# A nanobody against a GAK system XXXCH domain-containing protein

The target was a GAK system XXXCH domain-containing protein from Bilateria, possibly a single domain of it. Its site combined a largely nonpolar helical surface with neighbouring loop residues.

Target sequence: MSDAKDYITKREIPQLFECLMTGLMYHRPGDHVAYLQDCLEKIKAKGVSSVRWDLFLEAKRAKTPLPPVTPPRGSRPTSSRG

Starting nanobody sequence: QVQLQESGGGLVQPGGSLRLSCTASESTSNFVNMGWYRQISGKERELVARIGLFMGYLDYSDSVKGRFTITRDNTKNTVYLQMNSLKRGDTAVYYCNAYLIRDRKLYEIWGQGTQVTVSS

Predicted complex (target, then binder):
């Protein structure tokens, strides 16, 4: 039971790296090492259990509108998205 | 103008299985995660399962753990939701969802939904 993959999958390591990678893609910092150091200090202060994939995203996101729950009776949905 | 297309919904008896598919209209190289939500009639849309596209992070709602499995085909811009041991309470419209980053903005994208009905 000392499989290295078990260590990774059974801990919050995937969540940690998803959060860091998403932050890098979003912010594209000039000094990525300093940026990641700062992120890890914040994670230590908040606790690793608080990590979510979007932890370091601060800007509003653009969204596609949600589809109607019930389409109109008697017609096919006429507005395909795209 | 990225689009998500779901398929695989339908009518199934309690205890049965279905597999849902969701395919993105273009490469998922700038996506950060994909997943499934559902809307049970009269209720708010709720997370079912999500998969992270960097490390394969998995997030399941408690109500589906052990019964549903989300997977990704790395070569096809597609995620799947395998739904086993279906119950009447799983009846809902299932929506594919994705987040992507472009031009320093986060975008959320929804599919149009596919109906899953669990009934005798």

Numbering ran sequentially along each chain, without an antibody scheme. The target's helical surface included Pro14, Gln15, Phe17, Glu18, Met21, Thr22, Met25, Tyr26 and His27, and the loop supplied Trp53 and Leu57. Every structure and effect described here was computed, not measured. All replacements were in the nanobody, and each mutant was compared with the parent sequence, the best design up to that point.

## The CDR3 flank and the CDR2 loop

The first mutant combined Glu108Ala and Ile109Val in CDR3. Glu108 had only grazed target Thr64, and Ile109 had no steady partner. The pair was predicted to be tolerated, and the parent sequence stayed. Although the pose shifted, neither new residue made a lasting contact, suggesting that both lay outside the working interface.

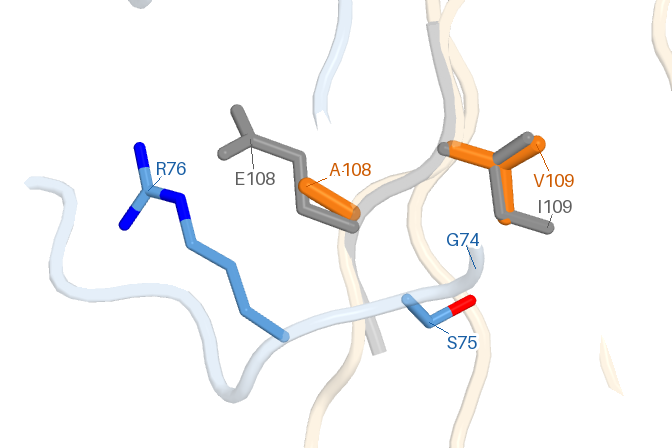
Glu108Ala and Ile109Val near target Gly74, Ser75 and Arg76, with the parent superimposed on the new pose, old side chains gray, new ones orange and target residues blue. The close-ups each come from a single predicted structure, whose polar contacts are dashed; only those that persist from model to model count as bonds in the text.

Next came Phe54Leu in CDR2 with Tyr99Glu in CDR3. Phe54 had packed against target Glu18, Met21 and Met25, with a backbone hydrogen bond to Glu18, while Tyr99 rested on target Trp53. Computed binding went down. Leu54 kept the same partners, and Glu99 added a salt bridge to target Arg61, but binder Leu106 lost target Leu57. A charge beside the tryptophan may have cost more than the salt bridge returned.

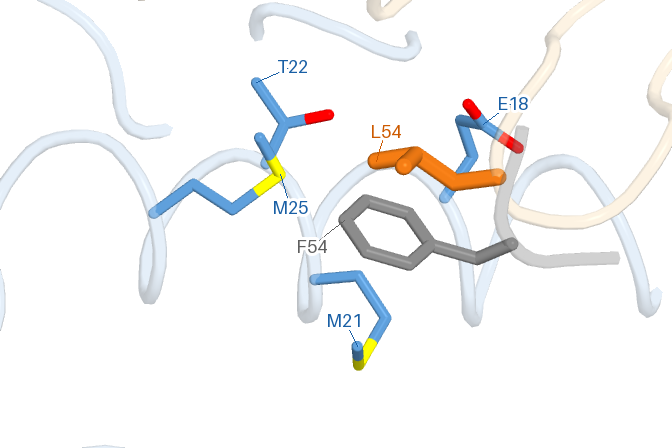
Phe54Leu with target Glu18, Met21, Thr22 and Met25.

Gly52Asp was paired with Tyr107Phe. Gly52 had just brushed target Glu18, and Tyr107 had no regular contact. This mutant was predicted to be damaging and could not be placed reliably on the target. Aspartate may have crowded the loop or repelled Glu18, though its effect was not isolated.

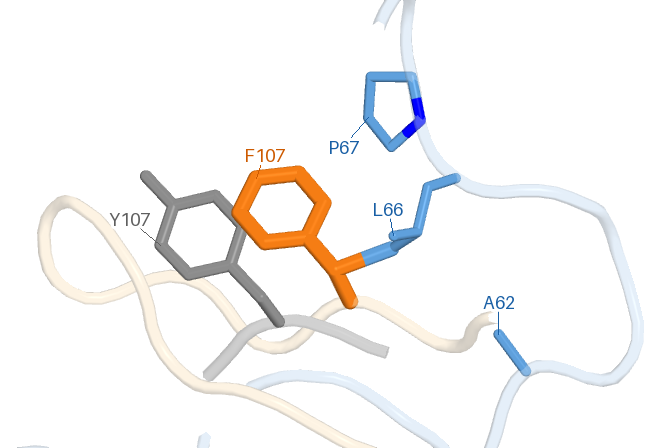
Tyr107Phe with target Ala62, Leu66 and Pro67.

Tyr57His and Tyr99Asn replaced tyrosines that had lain against the target's Pro14, Gln15 and Glu18, and its Trp53, respectively. Computed binding was about unchanged, so the parent sequence was retained. His57 kept Pro14 and Gln15, Asn99 still reached Trp53, and binder Glu108 picked up target Lys63. Neither tyrosine appeared indispensable.

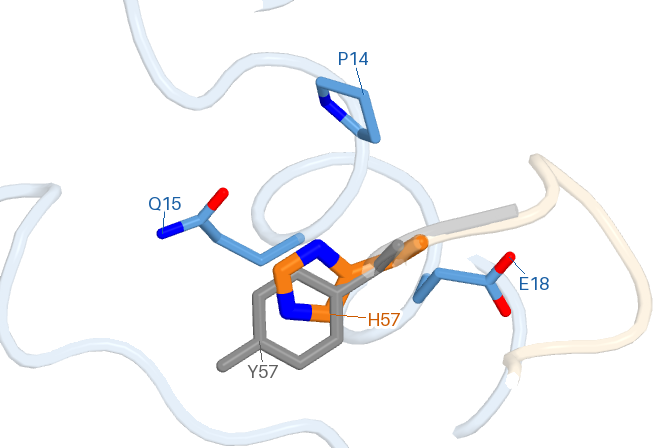
Tyr57His with target Pro14, Gln15 and Glu18.

## Around target Met25 and Trp53

Val32Ile in CDR1 accompanied Gly56Ser in CDR2. Val32 had touched target Thr22, Met25 and Trp53, and the Gly56 backbone had hydrogen-bonded to target Glu18. The prediction was that the pair was damaging. Ile32 lost Thr22 and Ser56 lost the hydrogen bond, while binder Phe54 left Met25 and Leu106 left Trp53. Glycine can adopt backbone angles that other residues disfavor, and the loop may have needed them.

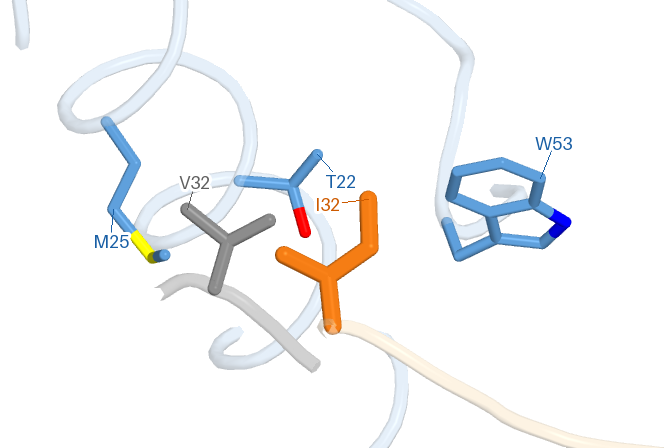
Val32Ile with target Thr22, Met25 and Trp53.

Another mutant carried Leu53Met and Leu106Glu. Binder Leu53 had hardly met target Glu18, whereas Leu106 nestled against target Trp53, Leu57 and Arg61. Computed binding fell sharply, and no dependable pose emerged. Forcing a carboxylate into a mostly nonpolar patch was a plausible cause, even with an arginine nearby.

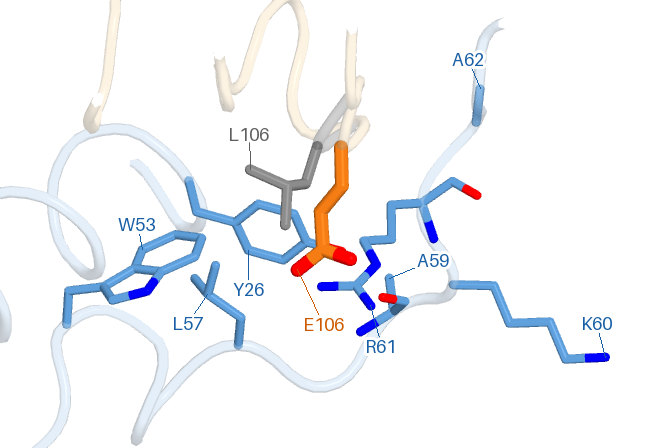
Leu106Glu, superimposed on the parent pose, with target Tyr26, Trp53, Leu57 and Arg61.

## CDR2 along the target helix

Phe54Leu was then combined with Met55Ala. Phe54 had covered target Glu18, Met21 and Met25, and Met55 had covered target Pro14, Phe17 and Glu18; both backbones bonded to Glu18. The pair was predicted to be advantageous and became the parent sequence. All those contacts survived, and Leu54 also reached target Thr22. Smaller side chains may have let the loop settle more comfortably against the helix. The result also cast suspicion on Glu99 in the earlier Phe54Leu mutant.

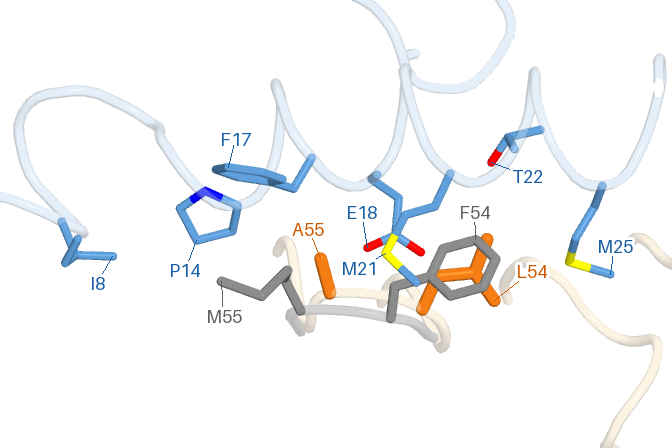
Phe54Leu and Met55Ala with target Pro14, Phe17, Glu18, Met21, Thr22 and Met25.

Arg50Tyr and Leu53Tyr followed. Arg50 had no steady partner, while the backbone of binder Leu53 now bonded to target Glu18. Binding was computed to go down. Tyr50 found no partner. Tyr53 kept the bond and reached target Met21 and Met25, but binder Leu54 traded its packing on target Glu18, Thr22 and Met25 for Phe17. The new ring seemed to displace its neighbour.

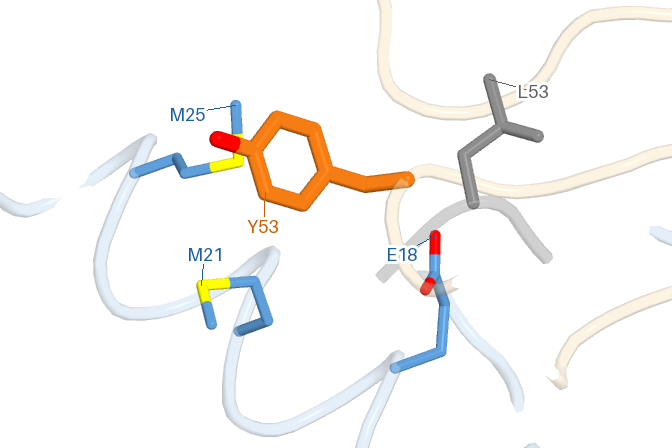
Leu53Tyr with target Glu18, Met21 and Met25.

Leu54Val came with Tyr107Asp. Leu54 had spanned target Glu18, Met21, Thr22 and Met25, while Tyr107 had remained free of the target. Together they were predicted to be damaging. Val54 kept its backbone bond but packed only on Met21, and Asp107 made no steady contact. Valine was probably too short, and new contacts from binder Arg45 and Trp110 to target Pro67 did not compensate.

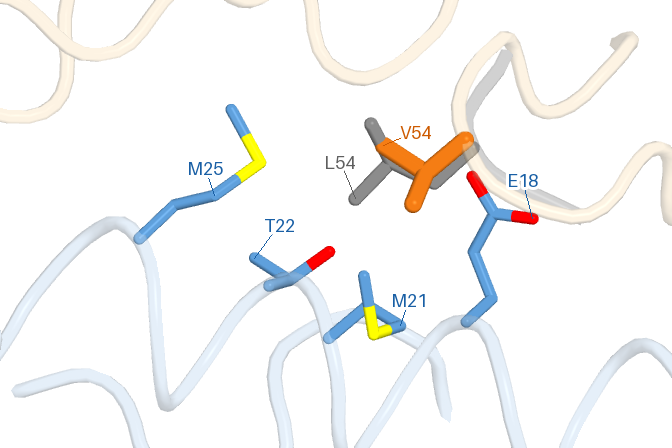
Leu54Val with target Glu18, Met21, Thr22 and Met25.

Leu54Pro and Leu106Thr altered one leucine on the target helix and another against target Trp53, Leu57 and Arg61. The predicted damage was severe, leaving no trustworthy pose. Proline lacks the amide hydrogen that a backbone donates to a carboxylate such as Glu18, and threonine offers less nonpolar surface than leucine. Either could have been responsible.

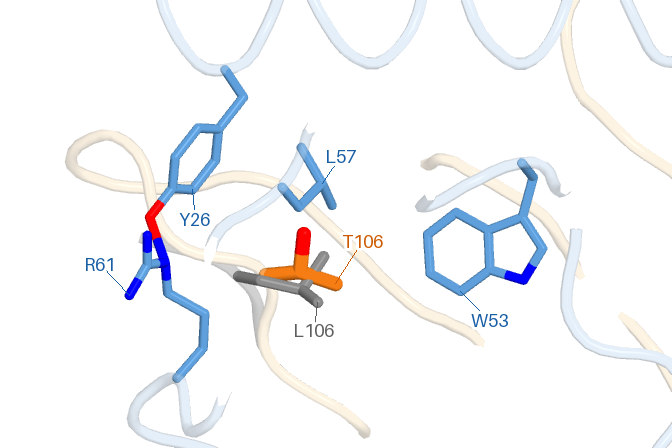
Leu106Thr, superimposed on the parent pose, with target Tyr26, Trp53, Leu57 and Arg61.

Leu53Glu was tested alongside Leu58Tyr. Leu53 had contributed its backbone bond to target Glu18, and Leu58 had no consistent contact. Computed binding declined. Glu53 preserved the bond and Tyr58 skimmed target Gln15, but binder Leu54 again exchanged its packing on target Glu18, Thr22 and Met25 for Phe17. Repulsion from Glu18 may have contributed, though uncharged tyrosine at 53 had accompanied the same slip.

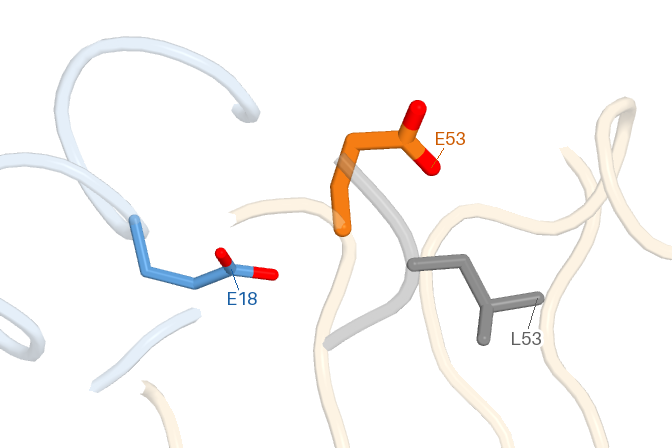
Leu53Glu beside target Glu18, with the parent superimposed on the new pose.

In the Asn33Asp and Leu53Trp mutant, the original asparagine had only grazed target Trp53, and the leucine had bonded through its backbone to target Glu18. This combination was predicted to be strongly damaging. The pose moved, yet both contacts persisted, so they did not explain the loss.

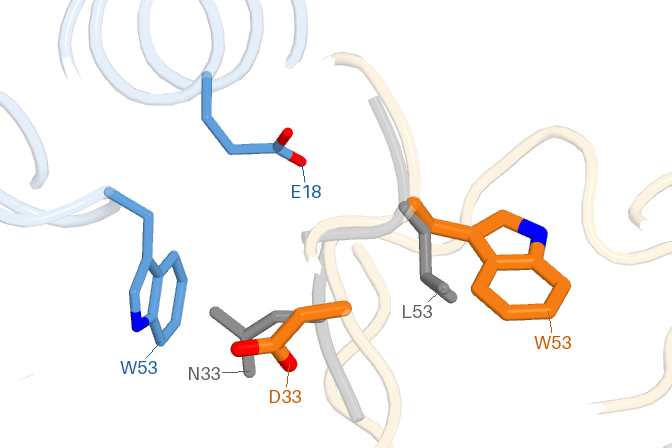
Leu53Trp and Asn33Asp with target Glu18 and Trp53.

## From target Glu18 to Tyr26 and Trp53

Gly56Ala was joined by Arg104Lys. Gly56 had bonded to target Glu18, and Arg104 to the backbone of target His27, close to the like charge of target Arg28. Computed binding dropped steeply. Ala56 touched target Pro14 but lost its hydrogen bond, and Lys104 made a backbone bond with target Tyr26 instead. Binder Leu54 left target Thr22 and Met25, and Ala55 left target Phe17. As with serine, a side chain at 56 may have distorted the loop.

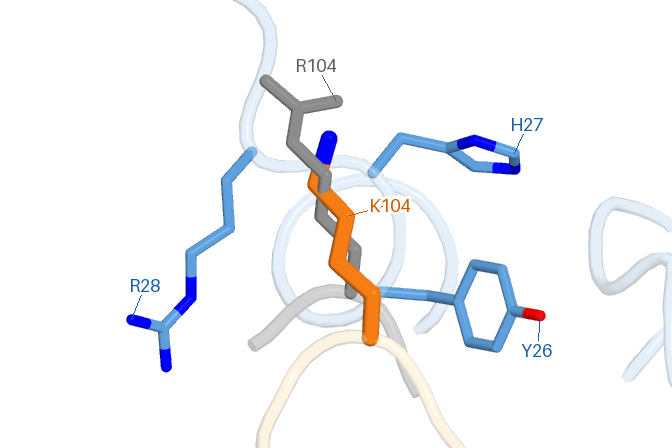
Arg104Lys with target Tyr26, His27 and Arg28.

Ala55Met restored the starting methionine, together with Leu106Glu. Ala55 had contacted target Pro14, Phe17 and Glu18, and Leu106 target Trp53, Leu57 and Arg61. The mutant was predicted to be highly damaging, with no reliable placement. Since methionine had been compatible with the starting pose, Glu106 was the likelier cause.

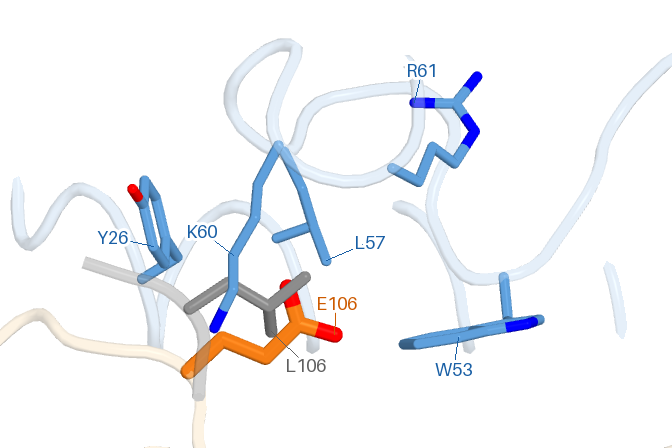
Leu106Glu with target Tyr26, Trp53, Leu57, Lys60 and Arg61.

Asn33Ser and Tyr99Phe both concerned target Trp53, which Asn33 had brushed and Tyr99 had packed against. Computed binding went down. The new residues kept those contacts. Elsewhere, binder Val32 gained target Thr22, Tyr57 gained a backbone bond to target Glu18, and Leu54 stopped packing on Glu18. These mixed changes offered no clear explanation.

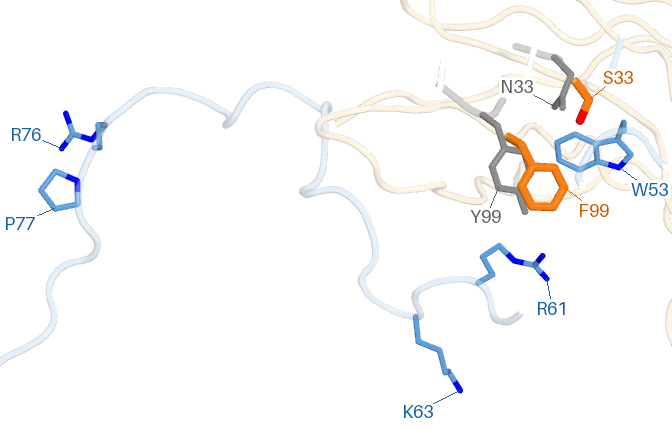
Tyr99Phe and Asn33Ser with target Trp53, Arg61 and Lys63.

Tyr57Ser was combined with Tyr99His. In this parent, Tyr57 had touched target Pro14, Gln15, Glu18 and Trp53, and Tyr99 had also touched Trp53. Computed binding went up, and the mutant became the parent sequence. Ser57 kept the helix contacts and hydrogen-bonded to Glu18 through both backbone and side chain, while His99 stayed on Trp53. Binder Arg50 reached Trp53 and Leu58 formed a backbone bond with Gln15, although Leu54 lost its packing on Glu18. A small hydroxyl-bearing residue probably suited the carboxylate, but histidine's share could not be separated.

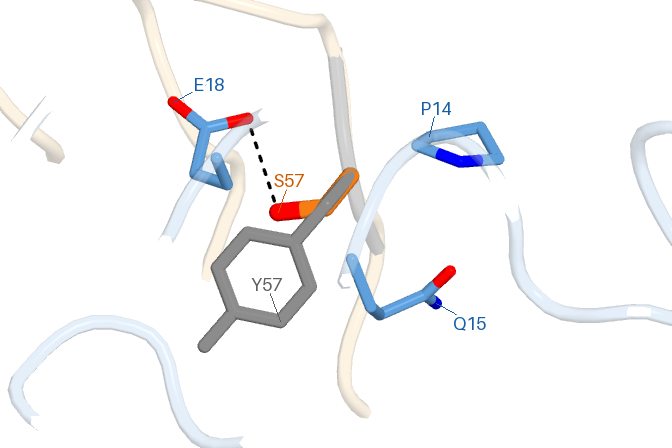
Tyr57Ser with target Pro14, Gln15 and Glu18, the parent superimposed on the new pose.

Ala55Gly was paired with Ile101Pro. Ala55 had packed on target Phe17 and Glu18, with a backbone bond to the latter, and Ile101 had lain against target Met25 and Tyr26. Heavy damage was predicted, and no credible pose was found. Glycine may have loosened CDR2 and removed useful packing, while proline may have bent CDR3.

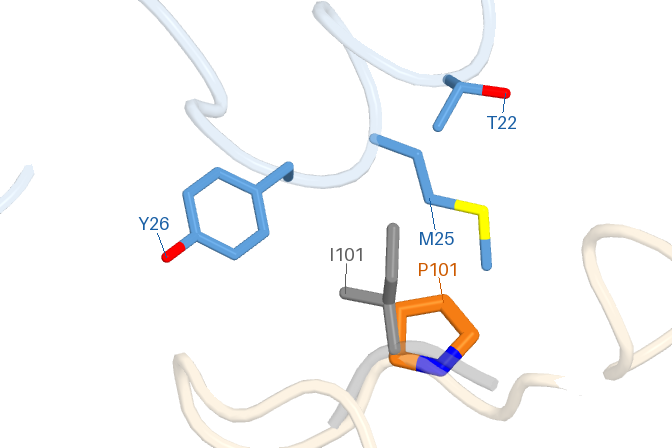
Ile101Pro, superimposed on the parent pose, with target Thr22, Met25 and Tyr26.

## The whole interface

The best design carried Phe54Leu, Met55Ala, Tyr57Ser and Tyr99His. Its computed binding was far above that of the starting nanobody, and its interface was predicted with moderate confidence.

Final sequence: QVQLQESGGGLVQPGGSLRLSCTASESTSNFVNMGWYRQISGKERELVARIGLLAGSLDYSDSVKGRFTITRDNTKNTVYLQMNSLKRGDTAVYYCNAHLIRDRKLYEIWGQGTQVTVSS

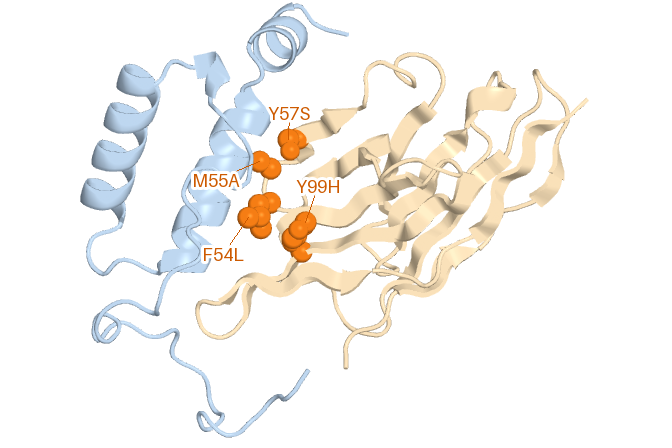
The final complex, with the target pale blue, the nanobody pale orange and side chains that differ from the start as orange spheres.

## What the target asked of a binder

The predictions favored a compact CDR2 gathered around target Glu18, with backbone hydrogen bonds from binder positions 53 to 57. They favored leucine at 54 over target Met21, Thr22 and Met25, alanine at 55 against target Phe17, glycine at 56, and serine at 57 to bond with the carboxylate. Leucine at 53 was never bettered.

Across the rest of the site, the preferred model placed nonpolar side chains on nonpolar surface: binder Val32 on target Met25 and Trp53, Ile101 on Met25 and Tyr26, and Leu106 on Trp53 and Leu57. Binder Arg104 bonded to the backbone of target His27. Position 99 reached target Trp53 with every side chain tried, with histidine in the best design, while 108 and 109 tolerated trimming.

The predictions disfavored acids at binder positions 52, 53, 99 and 106, large rings at 53, valine at 54, a side chain at 56, proline at 54 or 101, and a polar residue in place of Leu106. Because replacements always came in pairs, these preferences remained inferences, firmest where the same pattern recurred with different partners.